A single arginine sits among the valines, prolines and polar loop residues of this site on the target, a DUF3237 domain-containing protein from Nitrososphaerota.

Target sequence: MGLGEKLFEEVGKITNFKVVKVHPLEGITTEISFASDVRGIGRFPSGKNLASGTMTRYPHGIIDATWQGTLTTENDEQFVWWSHEKGKVLQGGKINGLNIVTGFTNSQNLSWMNTLIIVVELAASVNSDEFCAVAYEWSEKDG

The starting design is a 63-residue minibinder with two helices: MTREEFVKGQKEQLRALIKVTEEYIEMKKAEKAKSSDPEKVQGEIDVAESELASTKSQLADVN

The predicted pose of the binder on its target:
């Protein structure tokens, strides 16, 4: 197993959030939306992403989240995606996260994306509504 | 939203978690006084106190 080709860089902004649960043992759960710009690398398309998800921050600083969204490419093609995130809140309020992403498109030009497994490394902060990320193709290696 | 709105929201949710955790700890202290296994309840209190301290530290990092 290993990270493969770099697929894109992303810069985004939280557009809204709503606290839906506060629990002394289970932490805080929020519904969150964001918008982002995706800069494709190599054959990955550039575009704009709109997304929403549900994030739980546990009292000990672990983050568990699920996301879904749509990348609209510069050629007006759509890639609908879903992800699961694990992350940590670190000293100073820095947040590092890792997303595993898969998705689907009807675009013939982008059909190669239907079999991608995308690994996204996320950097965010409790002190900023902005985040950035770098994404790679995950590939299975022969043992 | 603006950075200021985002940060305000982060503080509000952490303050809410602190409040419910403090209430939980008081409830568990009352439970300990009546428990047939007070060492187990004290363990739960100790975990919650540690989590409360972590949440307060996280709040201190929001600015």
């Amino acid at each position: 197993m290993g990270l493969g080709e770099k697929l894109f860089e992303e810069v985004g902004k939280i557009t809204n959030f709503k606290v839906v649960k506060v629990h002394p043992l289970e932490g805080i759960t929020t519904e969150i939306s964001f918008a982002s710009d995706v800069r494709g690398i190599g054959r990955f398309p550039s575009g704009k992403n709109l997304a929403s998800g549900t994030m739980t921050r546990y009292p000990h600083g672990i983050i568990d989240a699920t996301w879904q969204g749509t990348l609209t490419t510069e050629n007006d093609e759509q890639f609908v995606w879903w992800s699961h995130e694990k992350g940590k809140v670190l000293q100073g309020g820095k947040i590092n996260g890792l997303n595993i992403v898969t998705g689907f498109t009807n675009s013939q030009n982008l059909s190669w994306m239907n079999t991608l497994i995308i690994v996204v490394e996320l950097a965010a902060s409790v002190n900023s509504d902005e985040f950035c990320a770098v994404a790679y193709e995950w590939s299975e290696k022969d043992g | 939203m603006t950075r200021e709105e985002f940060v305000k929201g982060q503080k509000e949710q952490l303050r809410a978690l602190i409040k419910v955790t403090e209430e939980y700890i008081e409830m568990k202290k009352a439970e300990k006084a009546k428990s047939s296994d007070p060492e187990k309840v004290q363990g739960e209190i100790d975990v919650a106190e540690s989590e409360l301290a972590s949440t307060k530290s996280q709040l201190a990092d929001v600015n």

All structures and changes in binding described here are computed predictions, and none has been checked by experiment. Each mutant is compared with the parent sequence, meaning the best design up to that point.

Q: What does E51→L do in the binder's second helix?

A: It is predicted to be deleterious and is dropped. Glutamate rests against target P59, and leucine reaches target L25 as well. Binder T21 gains target P24, but binder M1 loses target T15 and binder A16 loses target V22. The extra hydrophobic contact may come at a cost to the fit elsewhere.

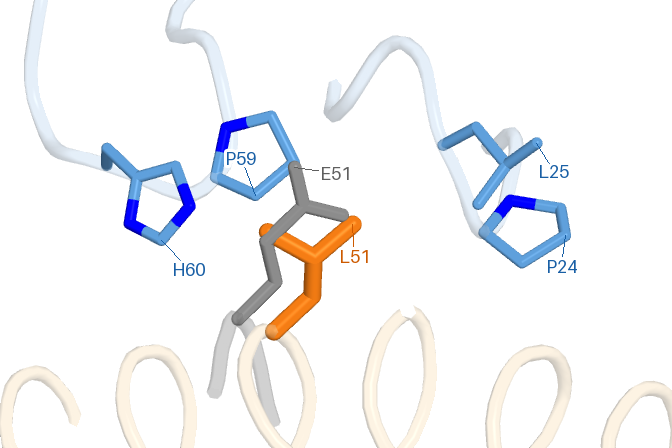
E51→L beside target P24, L25, P59 and H60, with the old side chain gray, the new one orange and target residues blue. Here and below, any dashes link polar atoms that lie close in one sampled model; the text follows the consensus of the predictions, so the two can differ.

Q: How does M27→E + A60→K fare, with one edit in each helix?

A: The pair is predicted to be beneficial, and this mutant becomes the parent sequence. Neither position touches the target steadily before or after, so contacts do not explain the gain, and neither edit can be credited alone.

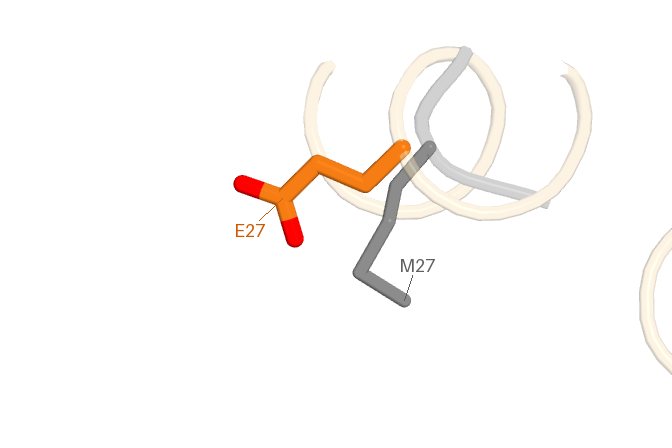
M27→E, with no target residue near enough to draw.

Q: What happens with V20→F in the first helix?

A: A strongly deleterious effect is predicted, so valine stays. Valine lies against target V22 and P24, whereas phenylalanine keeps only V22. Binder E51 gains target L25, but binder Q10 and A16 lose target V126 and V22, respectively. The ring is probably too bulky here.

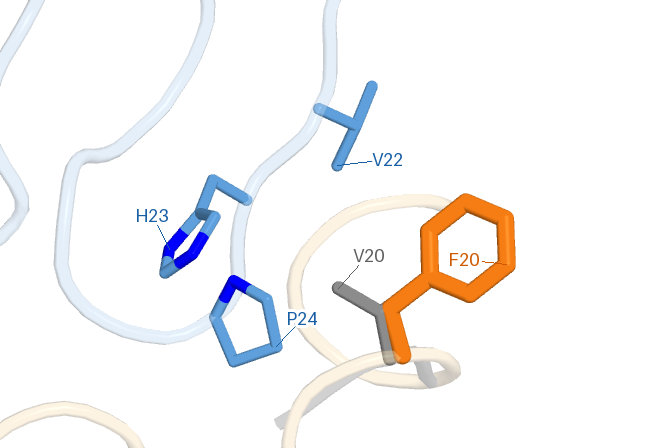
V20→F with target V22, H23 and P24.

Q: And S54→D in the second helix?

A: This is predicted to be neutral and is not adopted. Serine hydrogen-bonds to the backbone of target P59, while aspartate only grazes P59 and H60. The contacts do not show why losing the bond costs so little.

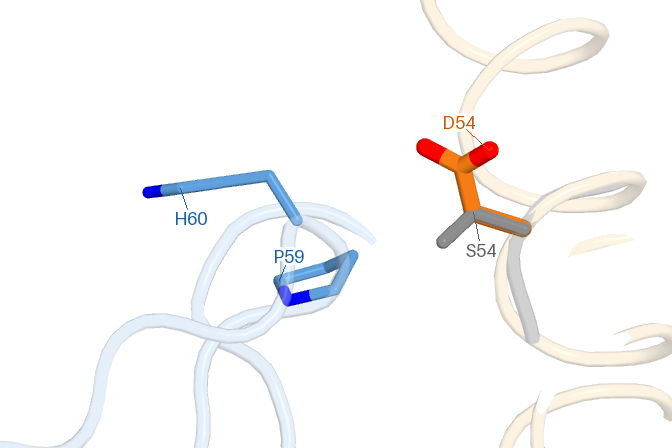
S54→D next to target P59 and H60.

Q: What follows from M1→H at the binder's N terminus?

A: The edit is predicted to be deleterious, and methionine remains. Its flexible, nonpolar chain lies across target I14, T15 and F17. The more polar histidine merely brushes target K13 and D129, apparently leaving that largely hydrophobic patch less well covered.

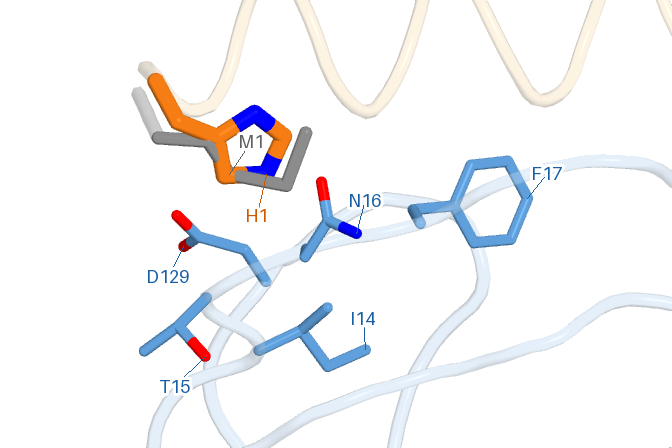
M1→H near target I14, T15, N16, F17 and D129.

Q: What is the effect of G43→A in the second helix?

A: The prediction is neutral, and the parent sequence is unchanged. Alanine generally suits a helix better than glycine, but neither makes a lasting contact with the target here.

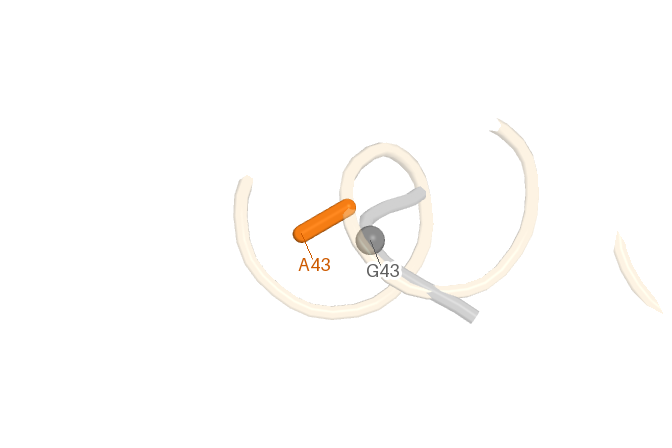
G43→A, with no target residue within drawing range.

Q: How does the V7→N mutant compare?

A: It is predicted to be strongly deleterious and is discarded. Valine, in the first helix, sits against target N127, while asparagine hardly reaches V126 or N127. Binder R3 also loses its hydrogen bond to the target's N127 backbone, suggesting that valine helps seat this end of the helix.

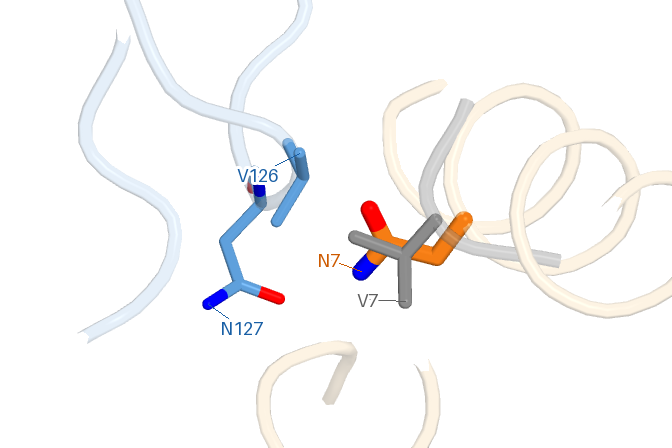
V7→N beside target V126 and N127.

Q: What comes of A16→Q + L17→I in the first helix?

A: Together they are predicted to be strongly deleterious, and neither is kept. Alanine contacts target V22, whereas glutamine only skims target V19. Leucine covers target V22, G27 and I28, and isoleucine exchanges G27 for V19.

The whole binder shifts. Its Q10 gains a hydrogen bond to the target's V126 backbone, its Q13 meets target F17 and its Y24 meets target H23. However, binder M1 and F6 both leave target I14, and F6 also leaves target V126. That lost hydrophobic packing may outweigh the gains, though the two edits' effects cannot be separated.

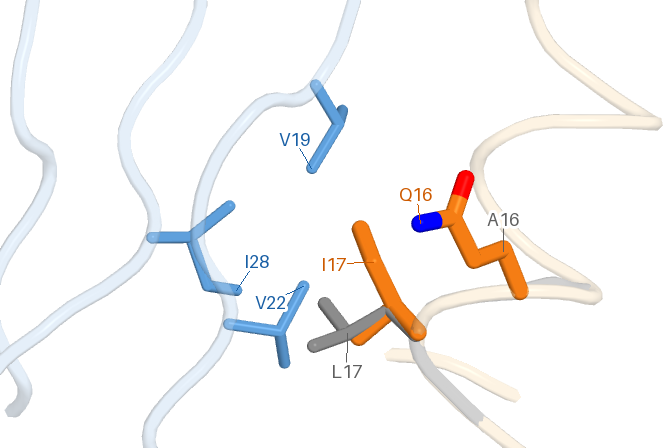
A16→Q + L17→I with target V19, V22 and I28, the old binder overlaid on the new pose.

Q: What does E51→S do?

A: It is predicted to be beneficial and joins the parent sequence. Before the edit, glutamate touches target P59 and H60 and hydrogen-bonds to the H60 backbone. Serine retains only the P59 contact. Taken with the leucine result, this suggests that a small side chain fits beside this loop more comfortably.

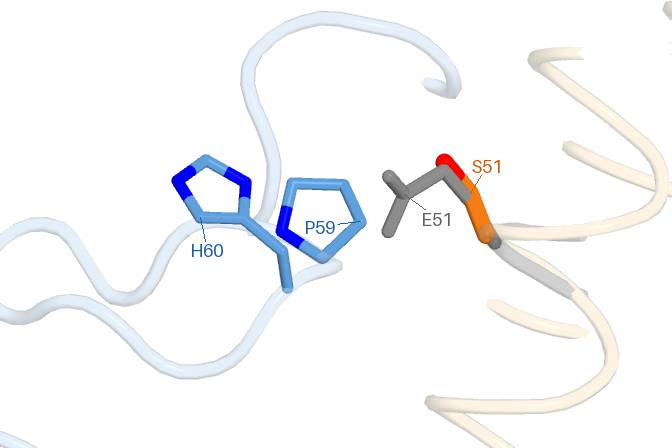
E51→S beside target P59 and H60.

Q: How does Q13→F fare in the first helix?

A: The predicted effect is strongly deleterious, so glutamine is retained. It nestles against target V19 and I28, which might seem to invite a hydrophobic replacement. Yet the mutant cannot be placed reliably on the target. The rigid ring may lack room, but there are no dependable contacts to confirm this.

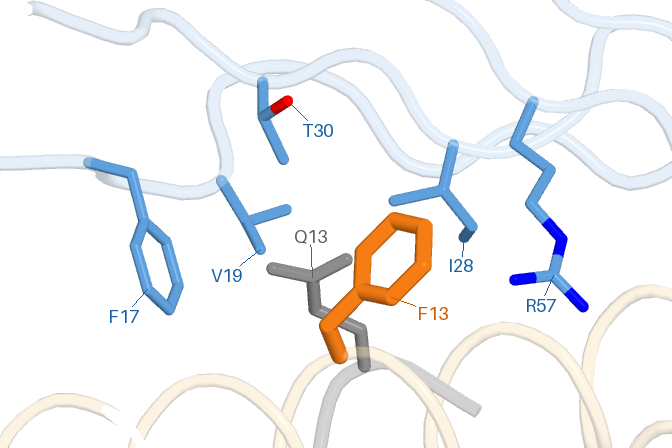
Q13→F among target F17, V19, I28, T30 and R57.

Q: What about V20→S?

A: Serine is predicted to be deleterious and is not carried forward. Valine in this parent sequence contacts target V22, H23 and P24, all of which serine scarcely reaches. A small polar group probably cannot replace valine's nonpolar surface.

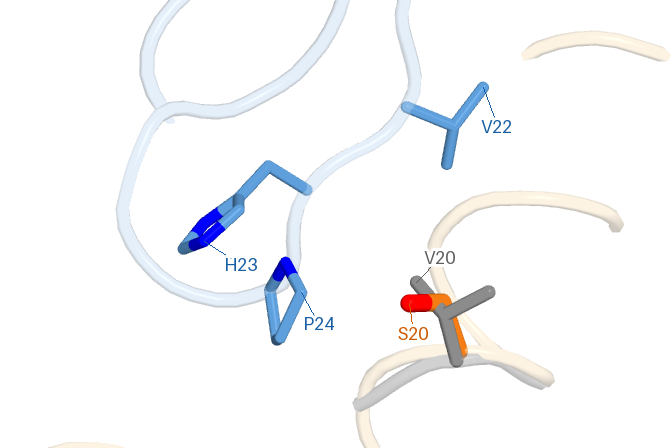
V20→S facing target V22, H23 and P24.

Q: What is the result of Q10→D in the first helix?

A: It is predicted to be strongly deleterious, and glutamine stays. Glutamine hydrogen-bonds to the target's arginine, R57, and leans on target V126. Aspartate forms a salt bridge with R57 but gives up V126. Although binder T21 gains target P24, binder A16 and V20 lose target V22, and V20 also loses target H23. The charge pair apparently cannot make up for the shorter reach and disturbed packing.

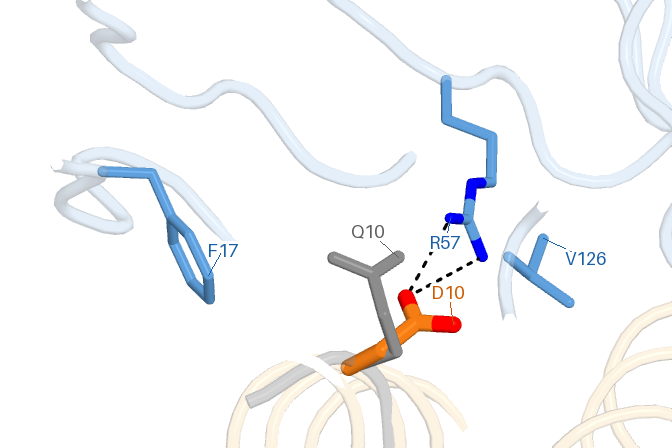
Q10→D with target F17, R57 and V126.

Q: What happens with D61→I at the end of the second helix?

A: This mutant is predicted to be deleterious and is set aside. Both residues touch target G92 and bond to target N127 through their own backbone, but isoleucine cannot make aspartate's hydrogen bond to the G92 backbone. That loss may explain the result, though binder Q10 also loses target V126 while binder F6 gains target N127.

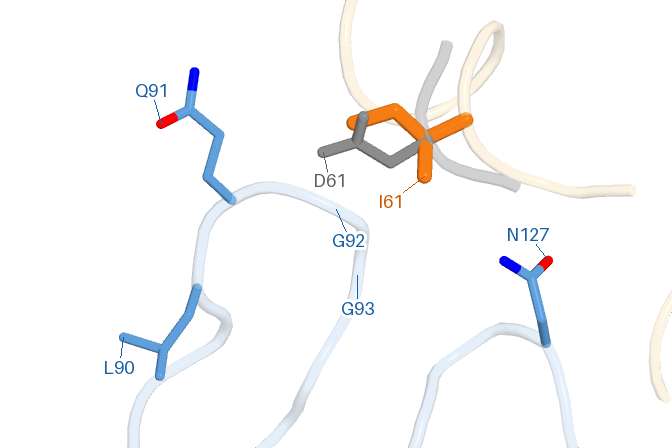
D61→I near target L90, Q91, G92, G93 and N127.

Q: And V62→L in the binder's C-terminal tail?

A: A deleterious change is predicted, so valine is kept. Either side chain contacts target V126, but with leucine present, binder Q10 no longer does. The longer residue may crowd this shared spot.

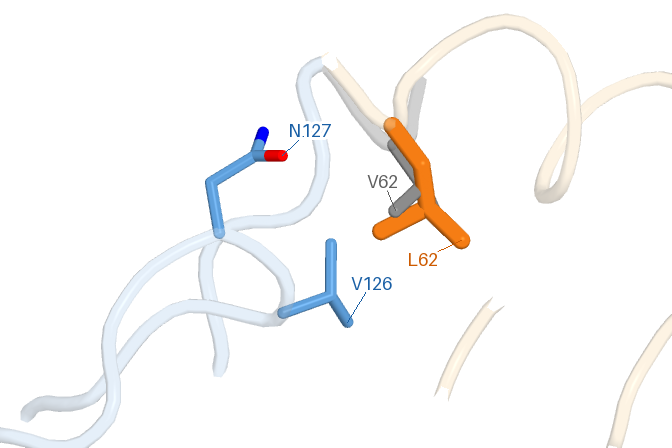
V62→L beside target V126 and N127.

Q: How does S51→G compare with the parent sequence?

A: Glycine is predicted to be beneficial and is carried forward. Serine rests on target P59, whereas glycine has only glancing contact with P59 and H60. Binder T55 gains a hydrogen bond to the target's P59 backbone and binder T21 meets target P24, while binder A16 and V20 lose target V22 and H23, respectively. Removing the side chain plausibly lets the helix settle against the loop.

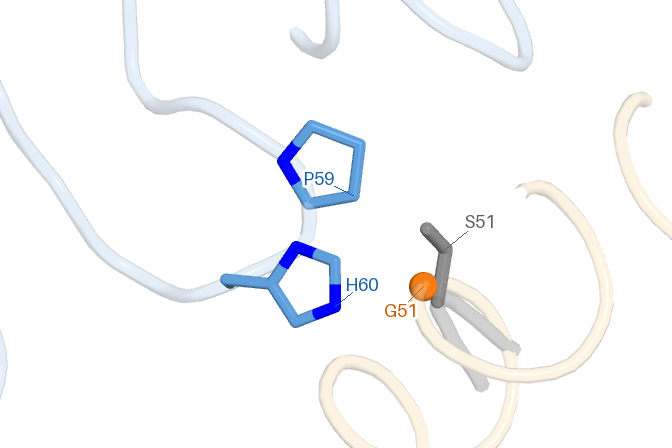
S51→G next to target P59 and H60.

Q: What does A53→E do in the second helix?

A: It is predicted to be neutral, and alanine remains. Neither residue engages the target steadily. Binder A16 regains target V22, with no evident advantage.

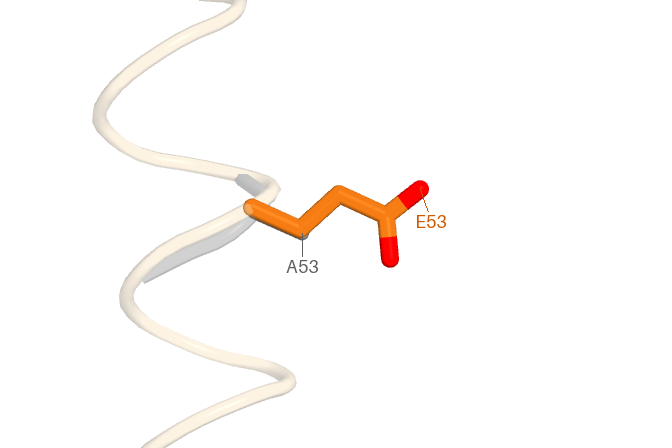
A53→E, with no target residue close enough to show.

Q: What is the effect of V20→W?

A: Tryptophan is predicted to be strongly deleterious and is rejected. Like phenylalanine, it keeps target V22 but loses P24, and binder T55 also loses its bond to the target's P59 backbone. A large ring here probably disturbs the seating of both helices.

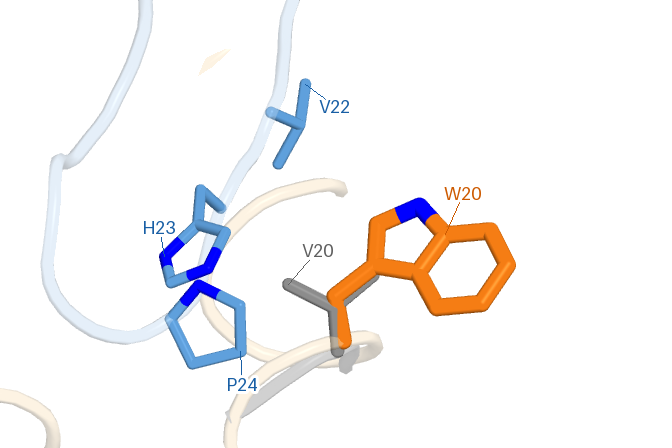
V20→W with target V22, H23 and P24.

The best design overall carries M27→E + E51→G + A60→K. It is predicted to bind far better than the starting design, and its interface is modelled with confidence.

Final sequence: MTREEFVKGQKEQLRALIKVTEEYIEEKKAEKAKSSDPEKVQGEIDVAESGLASTKSQLKDVN

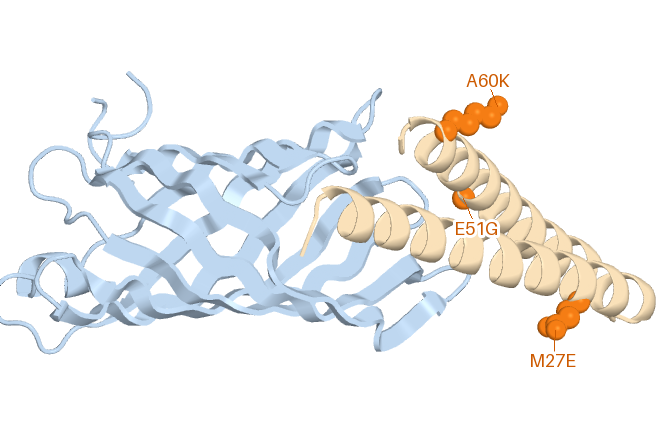
The whole final complex, with the target pale blue, the binder pale orange and side chains that differ from the start as orange spheres.

Against this target, the predictions favor a first helix with closely fitted, mostly nonpolar contacts. At the N-terminal end, binder M1 and F6 cover target I14, and binder V7 meets target N127. Farther along, binder L17, V20, T21 and Y24 line the target's stretch from V22 to I28. Binder position 20 does best with valine, since serine seems too small or polar and aromatic rings too large. Glutamine is favored at binder position 10, where it spans target R57 and V126, and at position 13, against target V19 and I28.

On the second helix, the predictions favor a minimal residue at position 51, with polar S54, T55 and Q58 bonding to the target's P59 backbone, although the S54 bond appears dispensable. Binder D61 supplies a hydrogen bond to target G92, and the compact binder V62 suits target V126. Away from the interface, binder E27 and K60 are favored as a pair. The changes to avoid in the binder are aromatic rings at 13 or 20, leucine at 51 or 62, polar replacements at 1 or 7, isoleucine at 61, the combination A16→Q + L17→I, and shortening Q10 to aspartate, even though that creates a salt bridge.